A nanobody against a Cellulomonas rhizosphaerae N-acetyltransferase

An aspartate on a helix stands out at this site, with the nanobody's CDR3 loop gathered around it and a phenylalanine from a neighbouring strand close by. The target is an N-acetyltransferase from Cellulomonas rhizosphaerae, possibly a single domain of it, and the binder is a 125-residue VHH. All structures here are generated by a model, and all effects on binding are computed from them rather than measured.

Target sequence: MRSVLDACNESDRDESGLREMSTRFAVQDDGRPVALAGYEVWNDEVAHLGVLVVPDARGRGLALTAARTAMDHAPGLVPQWRASVENPVSAAVADRLGFVRAGGQIAIEVSRSRPARA

Starting nanobody: QVQLVESGGGVVQTGDSLMLSCTVSGHTVSEITMGWFRQTPRKQREFVAAILPGVKISIYGNSVKGRFTVSRDNAKNMVYLRMNSLKPEDTAVYFCAVFEERDDISVNPRRYTYWGQGTQVTVSS

Computed backbone of the complex, before any changes:
């Protein structure tokens, strides 16, 4: 059985940040891994969240279920969600969980004039 | 009156498997979220796994994913925790618990309403 990380493309894995997170929760559907959520603590104040759902299980509310589980584990921290501007589905999930837009960032690669990732 | 009784604990060796059972009365296990937690001395109860009502959706903490499986038997009104590849770090008292908020789950033990007495699992190296 493939893990959630292995079942998703590299862009989704990288945006989620889940490989680096020590606190993670796995969701299974009838024994099959279908979603993963977790957080990393930043500055002793923020729970930076990551959520990932395998492609064939999307659209079933599993991202909400997974994210709520991770947020519930960090009751004393401020939850933070980051979504690429190119990922409106992730932003929509954050909206449904009650997140409000608080800012943005641009990552710039400074080697040989490549466009920054958004 | 809701009562939960865990059984199946014991002393096993590293690498062994064990299955815990939770007998539930006063609720129907197919209609509620059932959770498993564990506790070592001087620590708070740690979320292990939970299973949602009416569907086969289950959720696992990172320390046990891939090794533990939660399931239920509606006919016997029981919930199980199958634990494979046991490690000394899994040594704890294991509790089953009921989460009464509909169609939701929590990893926070303070949000669970009813608890069993616990069953000891000891994993020798």
């Amino acid at each position: 059985m493939r893990s959630v990380l292995d079942a998703c493309n590299e862009s989704d894995r990288d945006e989620s940040g889940l490989r680096e997170m020590s606190t993670r929760f796995a969701v299974q559907d009838d024994g099959r891994p279908v979603a993963l959520a977790g957080y990393e603590v930043w500055n002793d104040e923020v729970a930076h969240l990551g959520v990932l759902v395998v492609p064939d299980a999307r659209g079933r509310g599993l991202a909400l279920t997974a994210a709520r589980t991770a947020m519930d584990h960090a009751p004393g921290l401020v939850p933070q969600w980051r979504a690429s501007v190119e990922n409106p589905v992730s932003a929509a999930v954050a909206d449904r969980l009650g997140f409000v837009r608080a800012g943005g960032q641009i990552a710039i690669e400074v080697s040989r004039s490549r466009p920054a990732r958004a | 009156q809701v009562q939960l009784v865990e059984s199946g604990g014991g002393v096993v060796q590293t690498g062994d498997s064990l299955m815990l059972s939770c007998t539930v009365s006063g609720h129907t296990v197919s209609e509620i979220t059932m959770g498993w937690f564990r506790q070592t001395p001087r620590k708070q109860r740690e979320f292990v796994a939970a299973i949602l009502p009416g569907v086969k959706i289950s959720i696992y903490g990172n320390s046990v994913k891939g090794r533990f499986t939660v399931s239920r038997d509606n006919a016997k009104n029981m919930v199980y925790l199958r634990m494979n590849s046991l490690k000394p770090e899994d040594t704890a008292v294991y509790f089953c618990a009921v989460f009464e908020e509909r169609d939701d789950i929590s990893v926070n033990p303070r949000r669970y309403t009813y608890w069993g007495q616990g069953t000891q699992v000891t994993v020798s190296s």

Numbering runs sequentially along each chain and follows no antibody scheme. The aspartate is the target's D72, on a helix that also presents L62, T65, R68, T69 and H73. The phenylalanine is F25, on a strand running from R24 to D29. In the starting design, the binder's K56, S58, Y60 and N62 pair backbone to backbone with the target's D30, Q28, A26 and R24, much as in a β-sheet, while framework residue F47 rests on F25. Each variant is built on the current lead and compared with it, beginning with this design.

The first variant is V107→L in CDR3. The valine nestles against the target's F25, D72 and H73, and its backbone hydrogen bonds to D72. With leucine in place, predicted binding falls sharply. The model cannot place this variant with confidence, so there are no new contacts to read. Leucine reaches farther than valine, and the space between strand and helix may be too tight for it.

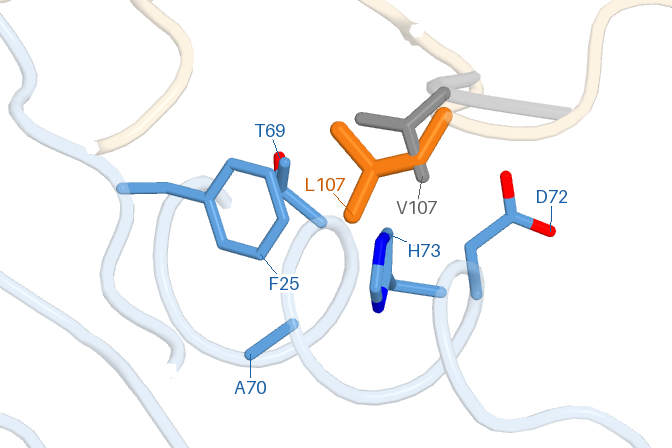
V107→L, laid onto the earlier pose, near F25, D72 and H73, with the old side chain gray, the new one orange and target residues blue. In every panel, a dashed line is a polar contact in that particular model; the discussion ignores those that don't recur across predictions.

Next, K56→Y and S58→T are made together in CDR2. K56 lies against the target's D30, with a salt bridge as well as backbone pairing, and S58 pairs with the backbone of Q28. As far as predicted binding goes, the pair is strongly detrimental, and no reliable pose emerges. Tyrosine cannot supply lysine's charge, which is a plausible cause, but this variant does not separate the two mutations.

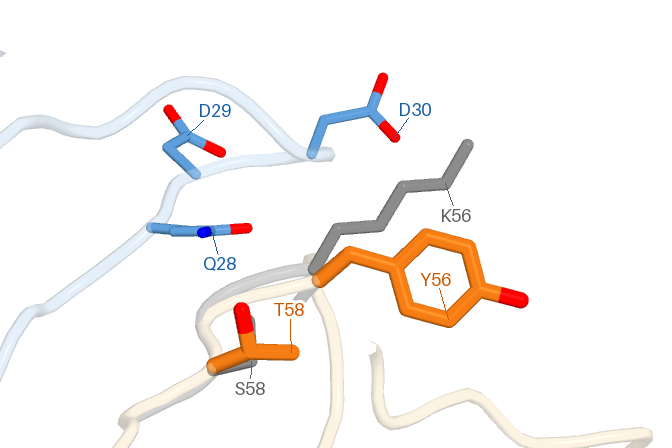
K56→Y and S58→T beside the target's Q28, D29 and D30.

L52→R changes a CDR2 residue that has no consistent contact with the target. Provided the arginine is present, the binder's hold is expected to loosen. R52 finds no regular partner either. Elsewhere, the binder's I59 comes to rest on T69, and V107 loses its backbone hydrogen bond to D72. The effect may be indirect, with a long, charged side chain disturbing how the loops sit.

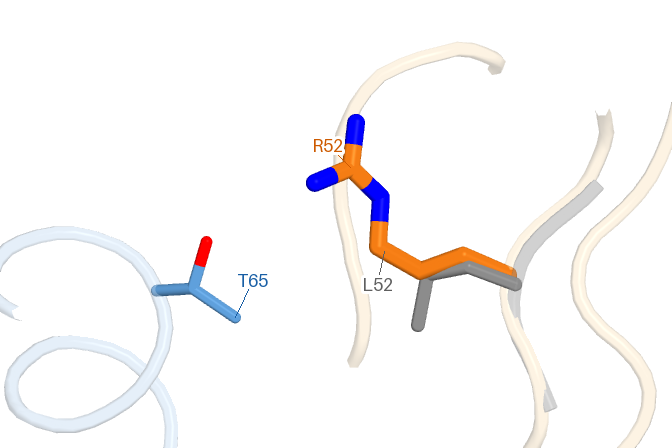
L52→R and the target's T65.

I59→M alters the CDR2 side chain that packs against V27 on the target strand. Where this mutation is made, computed affinity drops steeply, and the complex has no dependable pose. Methionine is also hydrophobic, so shape is the likelier issue: isoleucine is compact and β-branched, which suits a strand, whereas methionine is long and flexible.

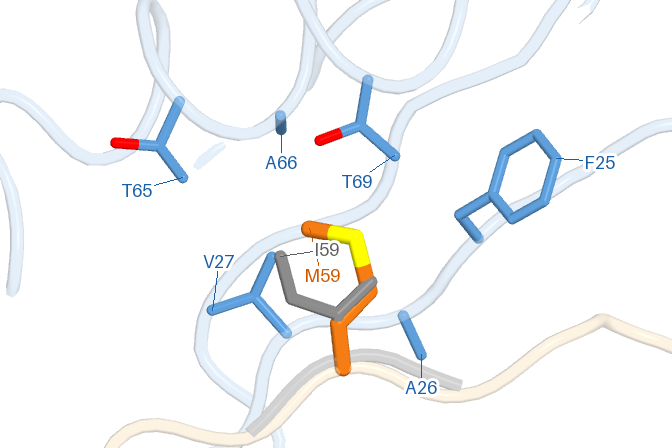
I59→M among the target's F25, V27, T65 and T69.

I59→W is then combined with D104→N. I59 sits on V27, and D104 in CDR3 forms a salt bridge with the target's R68. The affinity prediction is a large decline from the current lead, again without a trustworthy pose. Tryptophan may be too bulky here, and asparagine removes the charge facing R68. Either or both could be responsible.

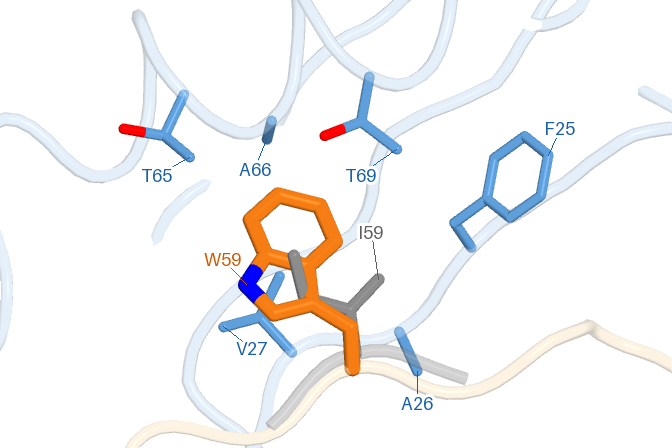
I59→W among the target's F25, V27, T65 and T69.

Another variant joins S58→K to R111→V. S58 pairs with the backbone of Q28, and R111 in CDR3 forms a salt bridge with D72. With both in place, modelled binding falls a long way, and the model settles on no clear arrangement. Valine cannot balance the charge of D72, though the lysine in the paired strand may contribute too.

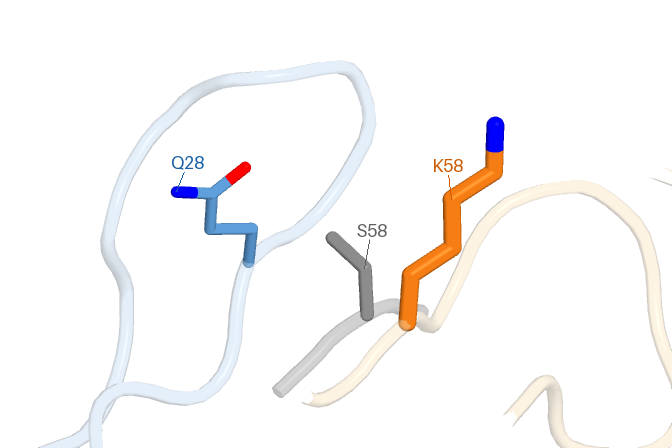
S58→K beside the target's Q28.

I105→L swaps a CDR3 residue that only grazes the target's T69. For predicted binding, the mutation is about neutral. Leucine lies more fully against T69, but the added contact brings no evident gain, and the starting design remains the lead.

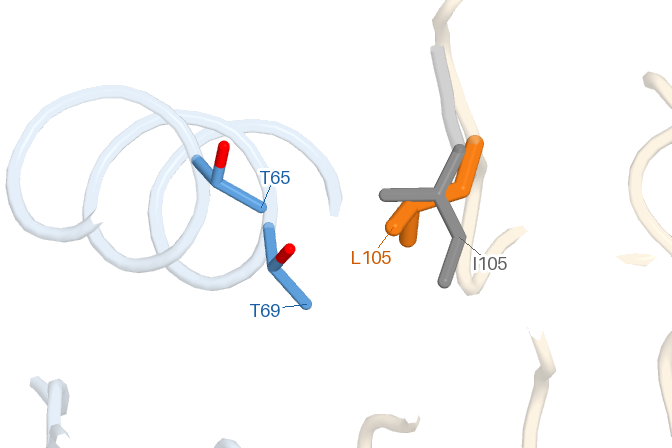
I105→L near the target's T65 and T69.

N108→T acts on a CDR3 residue that hydrogen bonds to D72 through its backbone. Provided threonine is present, the binder's hold is predicted to tighten. T108 keeps the backbone bond and adds one from its side chain to D72. A short hydroxyl-bearing residue seems well placed to reach the aspartate, which would explain the gain. This variant becomes the current lead.

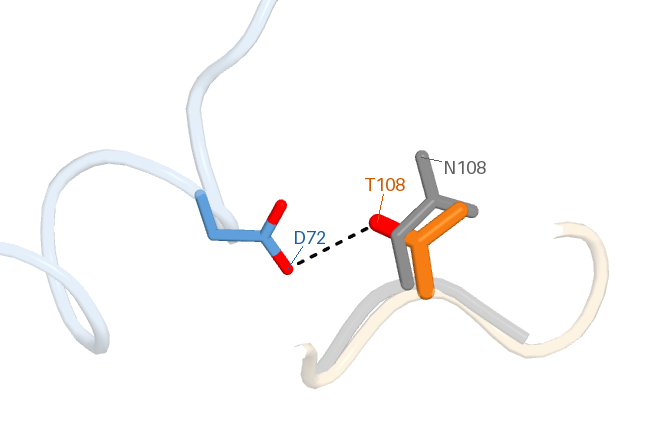
N108→T beside the target's D72.

On that background, R111→E replaces the arginine that forms the salt bridge with D72. Where this mutation is made, computed affinity slips badly. E111 keeps no lasting contact with the target. An attraction has been exchanged for a like charge near the aspartate, and the result fits the earlier loss with valine at this position.

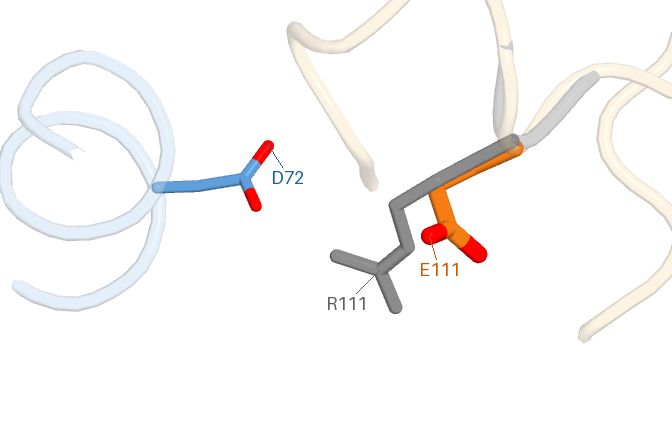
R111→E and the target's D72.

L52→R and S58→T are now tried together. In the current lead, L52 just brushes the target's T65, and S58 pairs with Q28. Predicted affinity declines relative to the lead. R52 hydrogen bonds to T65, and T58 preserves the backbone pairing, so the contacts do not explain the loss. Arginine is the likelier suspect, since it was also unfavorable alone on the starting design.

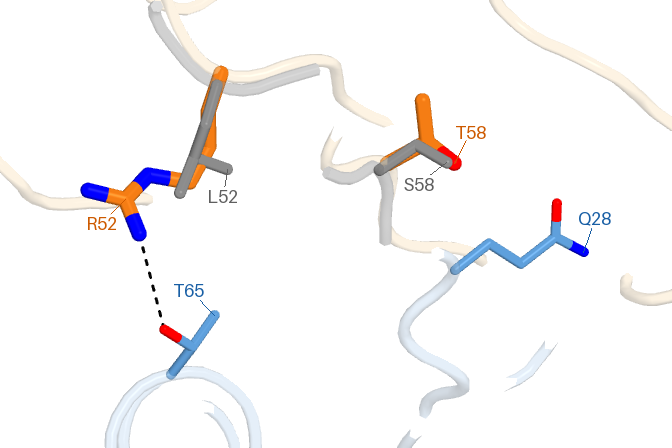
S58→T and L52→R with the target's Q28 and T65.

S106→L replaces a CDR3 serine that hydrogen bonds to D72. With leucine in place, predicted binding falls. L106 makes only glancing contact with D72. Farther off, the binder's N62 gains a hydrogen bond to the backbone of R24, and its K65 comes away from A26. The lost serine bond may matter, but so may a bulky, nonpolar group beside a carboxylate.

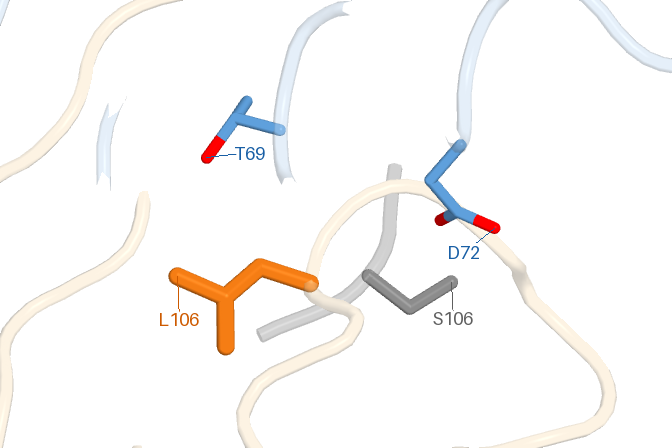
S106→L near the target's T69 and D72.

I57→V shortens a CDR2 side chain that, in the current lead, packs against the target's D29 and L62. For modelled binding, this is detrimental. Valine still meets L62 but no longer reaches D29, suggesting that isoleucine's extra carbon is needed to span the gap between strand and helix.

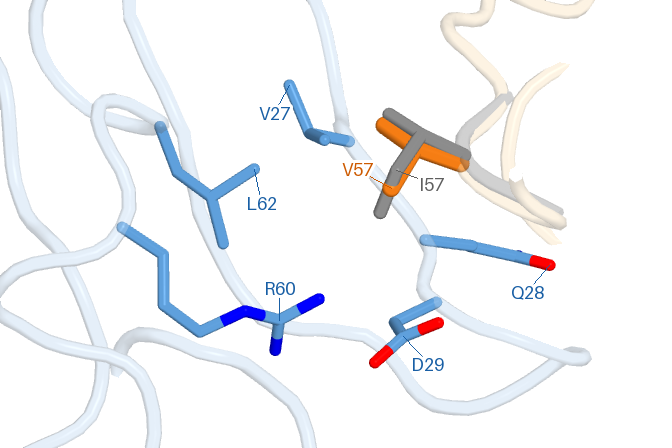
I57→V among the target's V27, D29, R60 and L62.

S58→T is next paired with S106→G. The first serine pairs with the backbone of Q28, and the second hydrogen bonds to D72. Provided both mutations are present, the hold on the target is expected to tighten, and this variant becomes the current lead. T58 keeps the strand pairing. G106 hardly touches D72, but the neighbouring I105 now settles against R68 and T69.

Glycine may let the loop lie closer to the helix, and threonine generally favors strands, but neither mutation is isolated. The serine's bond to D72 is evidently dispensable here, which points to bulk as leucine's problem at 106. Threonine's acceptance at 58 also shifts suspicion to K56→Y in that earlier pair.

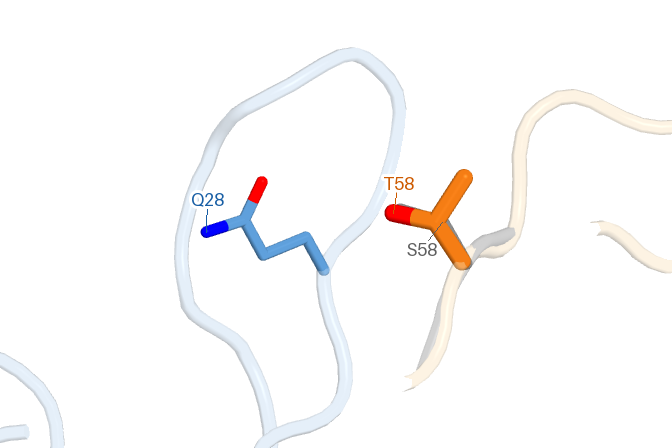
S58→T beside the target's Q28.

L52→R is then combined with T58→Y. L52 lightly touches T65, and T58 pairs with the backbone of Q28. Where both are made, computed affinity drops heavily. The pose shifts: Y58 lies against Q28 and hydrogen bonds to it, but the backbone pairing with Q28 passes to K56, which loses its hold on D30, salt bridge included. The binder's V55 and I57 move onto V27, while R52 merely skims T65. The strand appears to have slid out of register, perhaps to accommodate the ring, although the arginine may share the blame.

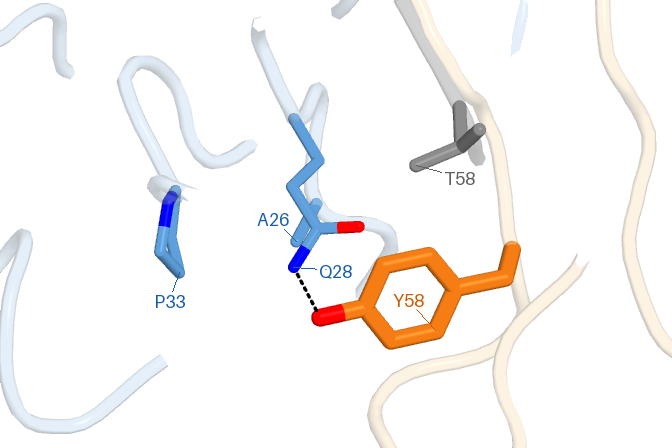
T58→Y, with the old binder laid onto the new pose, near the target's A26, Q28 and P33.

I57→D changes the isoleucine that rests on the target's D29. The prediction is a large decline in affinity from the current lead, with no convincing pose. Aspartate gives up nonpolar surface and would put a negative charge near D29, which probably explains why it fares worse than valine did.

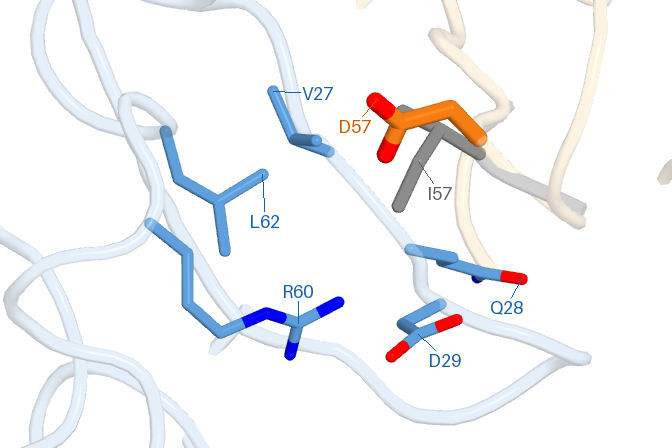
I57→D, laid onto the earlier pose, among the target's V27, D29, R60 and L62.

I105→L and V107→I are made together in CDR3. I105 packs on R68 and T69, while V107 contacts F25, D72 and H73 and bonds to D72 through its backbone. With both in place, predicted binding falls sharply. I107 retains the valine's contacts and adds T69, but L105 only grazes T65, R68 and T69. The larger residue at 107 may hold the loop off the helix, echoing V107→L. However, I105→L was neutral only before I105 had settled against the helix, so it cannot be cleared.

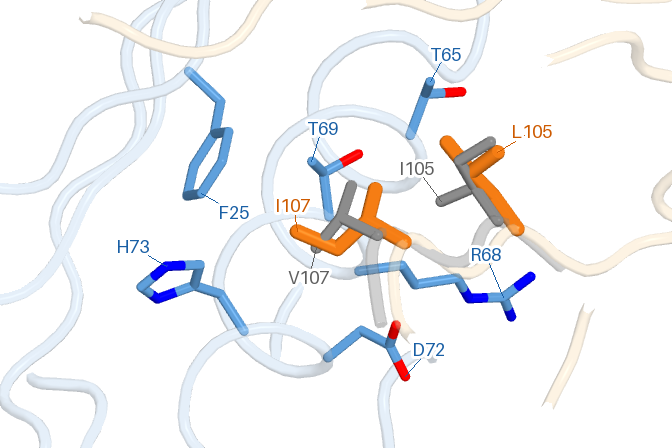
V107→I and I105→L against the target's F25, R68, T69, D72 and H73.

T108→N restores the original residue at a position where threonine hydrogen bonds to both the side chain and the backbone of D72. As far as predicted binding goes, the reversal is roughly neutral, and the lead keeps its threonine. N108 retains only the bond from its own backbone. Threonine's earlier advantage thus seems to depend on context, and may matter less once positions 58 and 106 have changed.

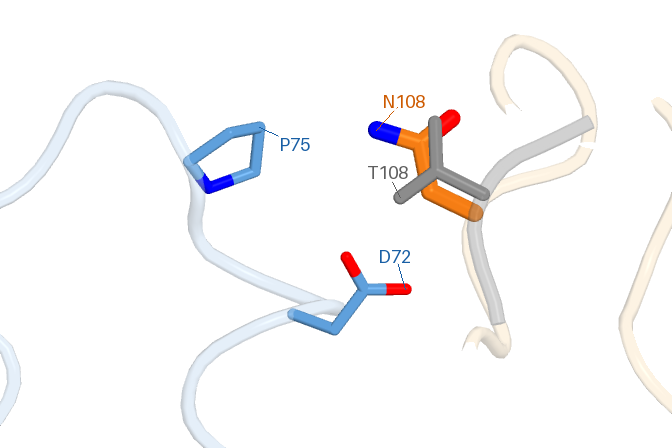
T108→N near the target's D72 and P75.

The best design overall carries S58→T, S106→G and N108→T. It is predicted to bind far better than the starting nanobody, with moderate confidence in the modelled interface.

Final nanobody: QVQLVESGGGVVQTGDSLMLSCTVSGHTVSEITMGWFRQTPRKQREFVAAILPGVKITIYGNSVKGRFTVSRDNAKNMVYLRMNSLKPEDTAVYFCAVFEERDDIGVTPRRYTYWGQGTQVTVSS

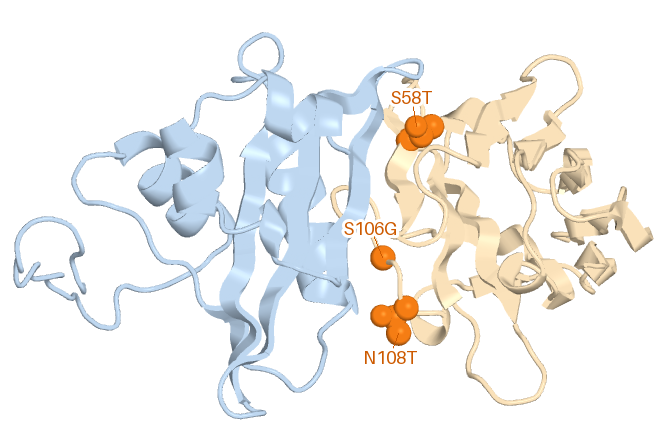
The whole final complex, with the target pale blue, the binder pale orange and side chains that differ from the start as orange spheres.

The predictions favor a binder that pairs with the target's strand while closely surrounding D72. Along the strand, binder positions 56, 58, 60 and 62 supply the backbone bonds, and F47 covers F25. The preferred side chains are lysine at 56 opposite D30, isoleucine at 57 and 59, and a small residue such as threonine at 58. Leucine is better left at 52, since every variant with arginine there lost predicted affinity.

On the helix, the predictions favor a positive charge at 111 facing D72, a compact valine at 107 against F25 and H73, and isoleucine at 105 on R68 and T69. Position 106 does best small, with glycine favored in the company of T58, and threonine at 108 helps in one background and matters little in another. The things to avoid are acidic residues facing D29 or D72, added bulk at 106 or 107, and changes that disturb the strand's register. Extra contacts alone are a poor guide, as several variants gain them and are still predicted to bind less well.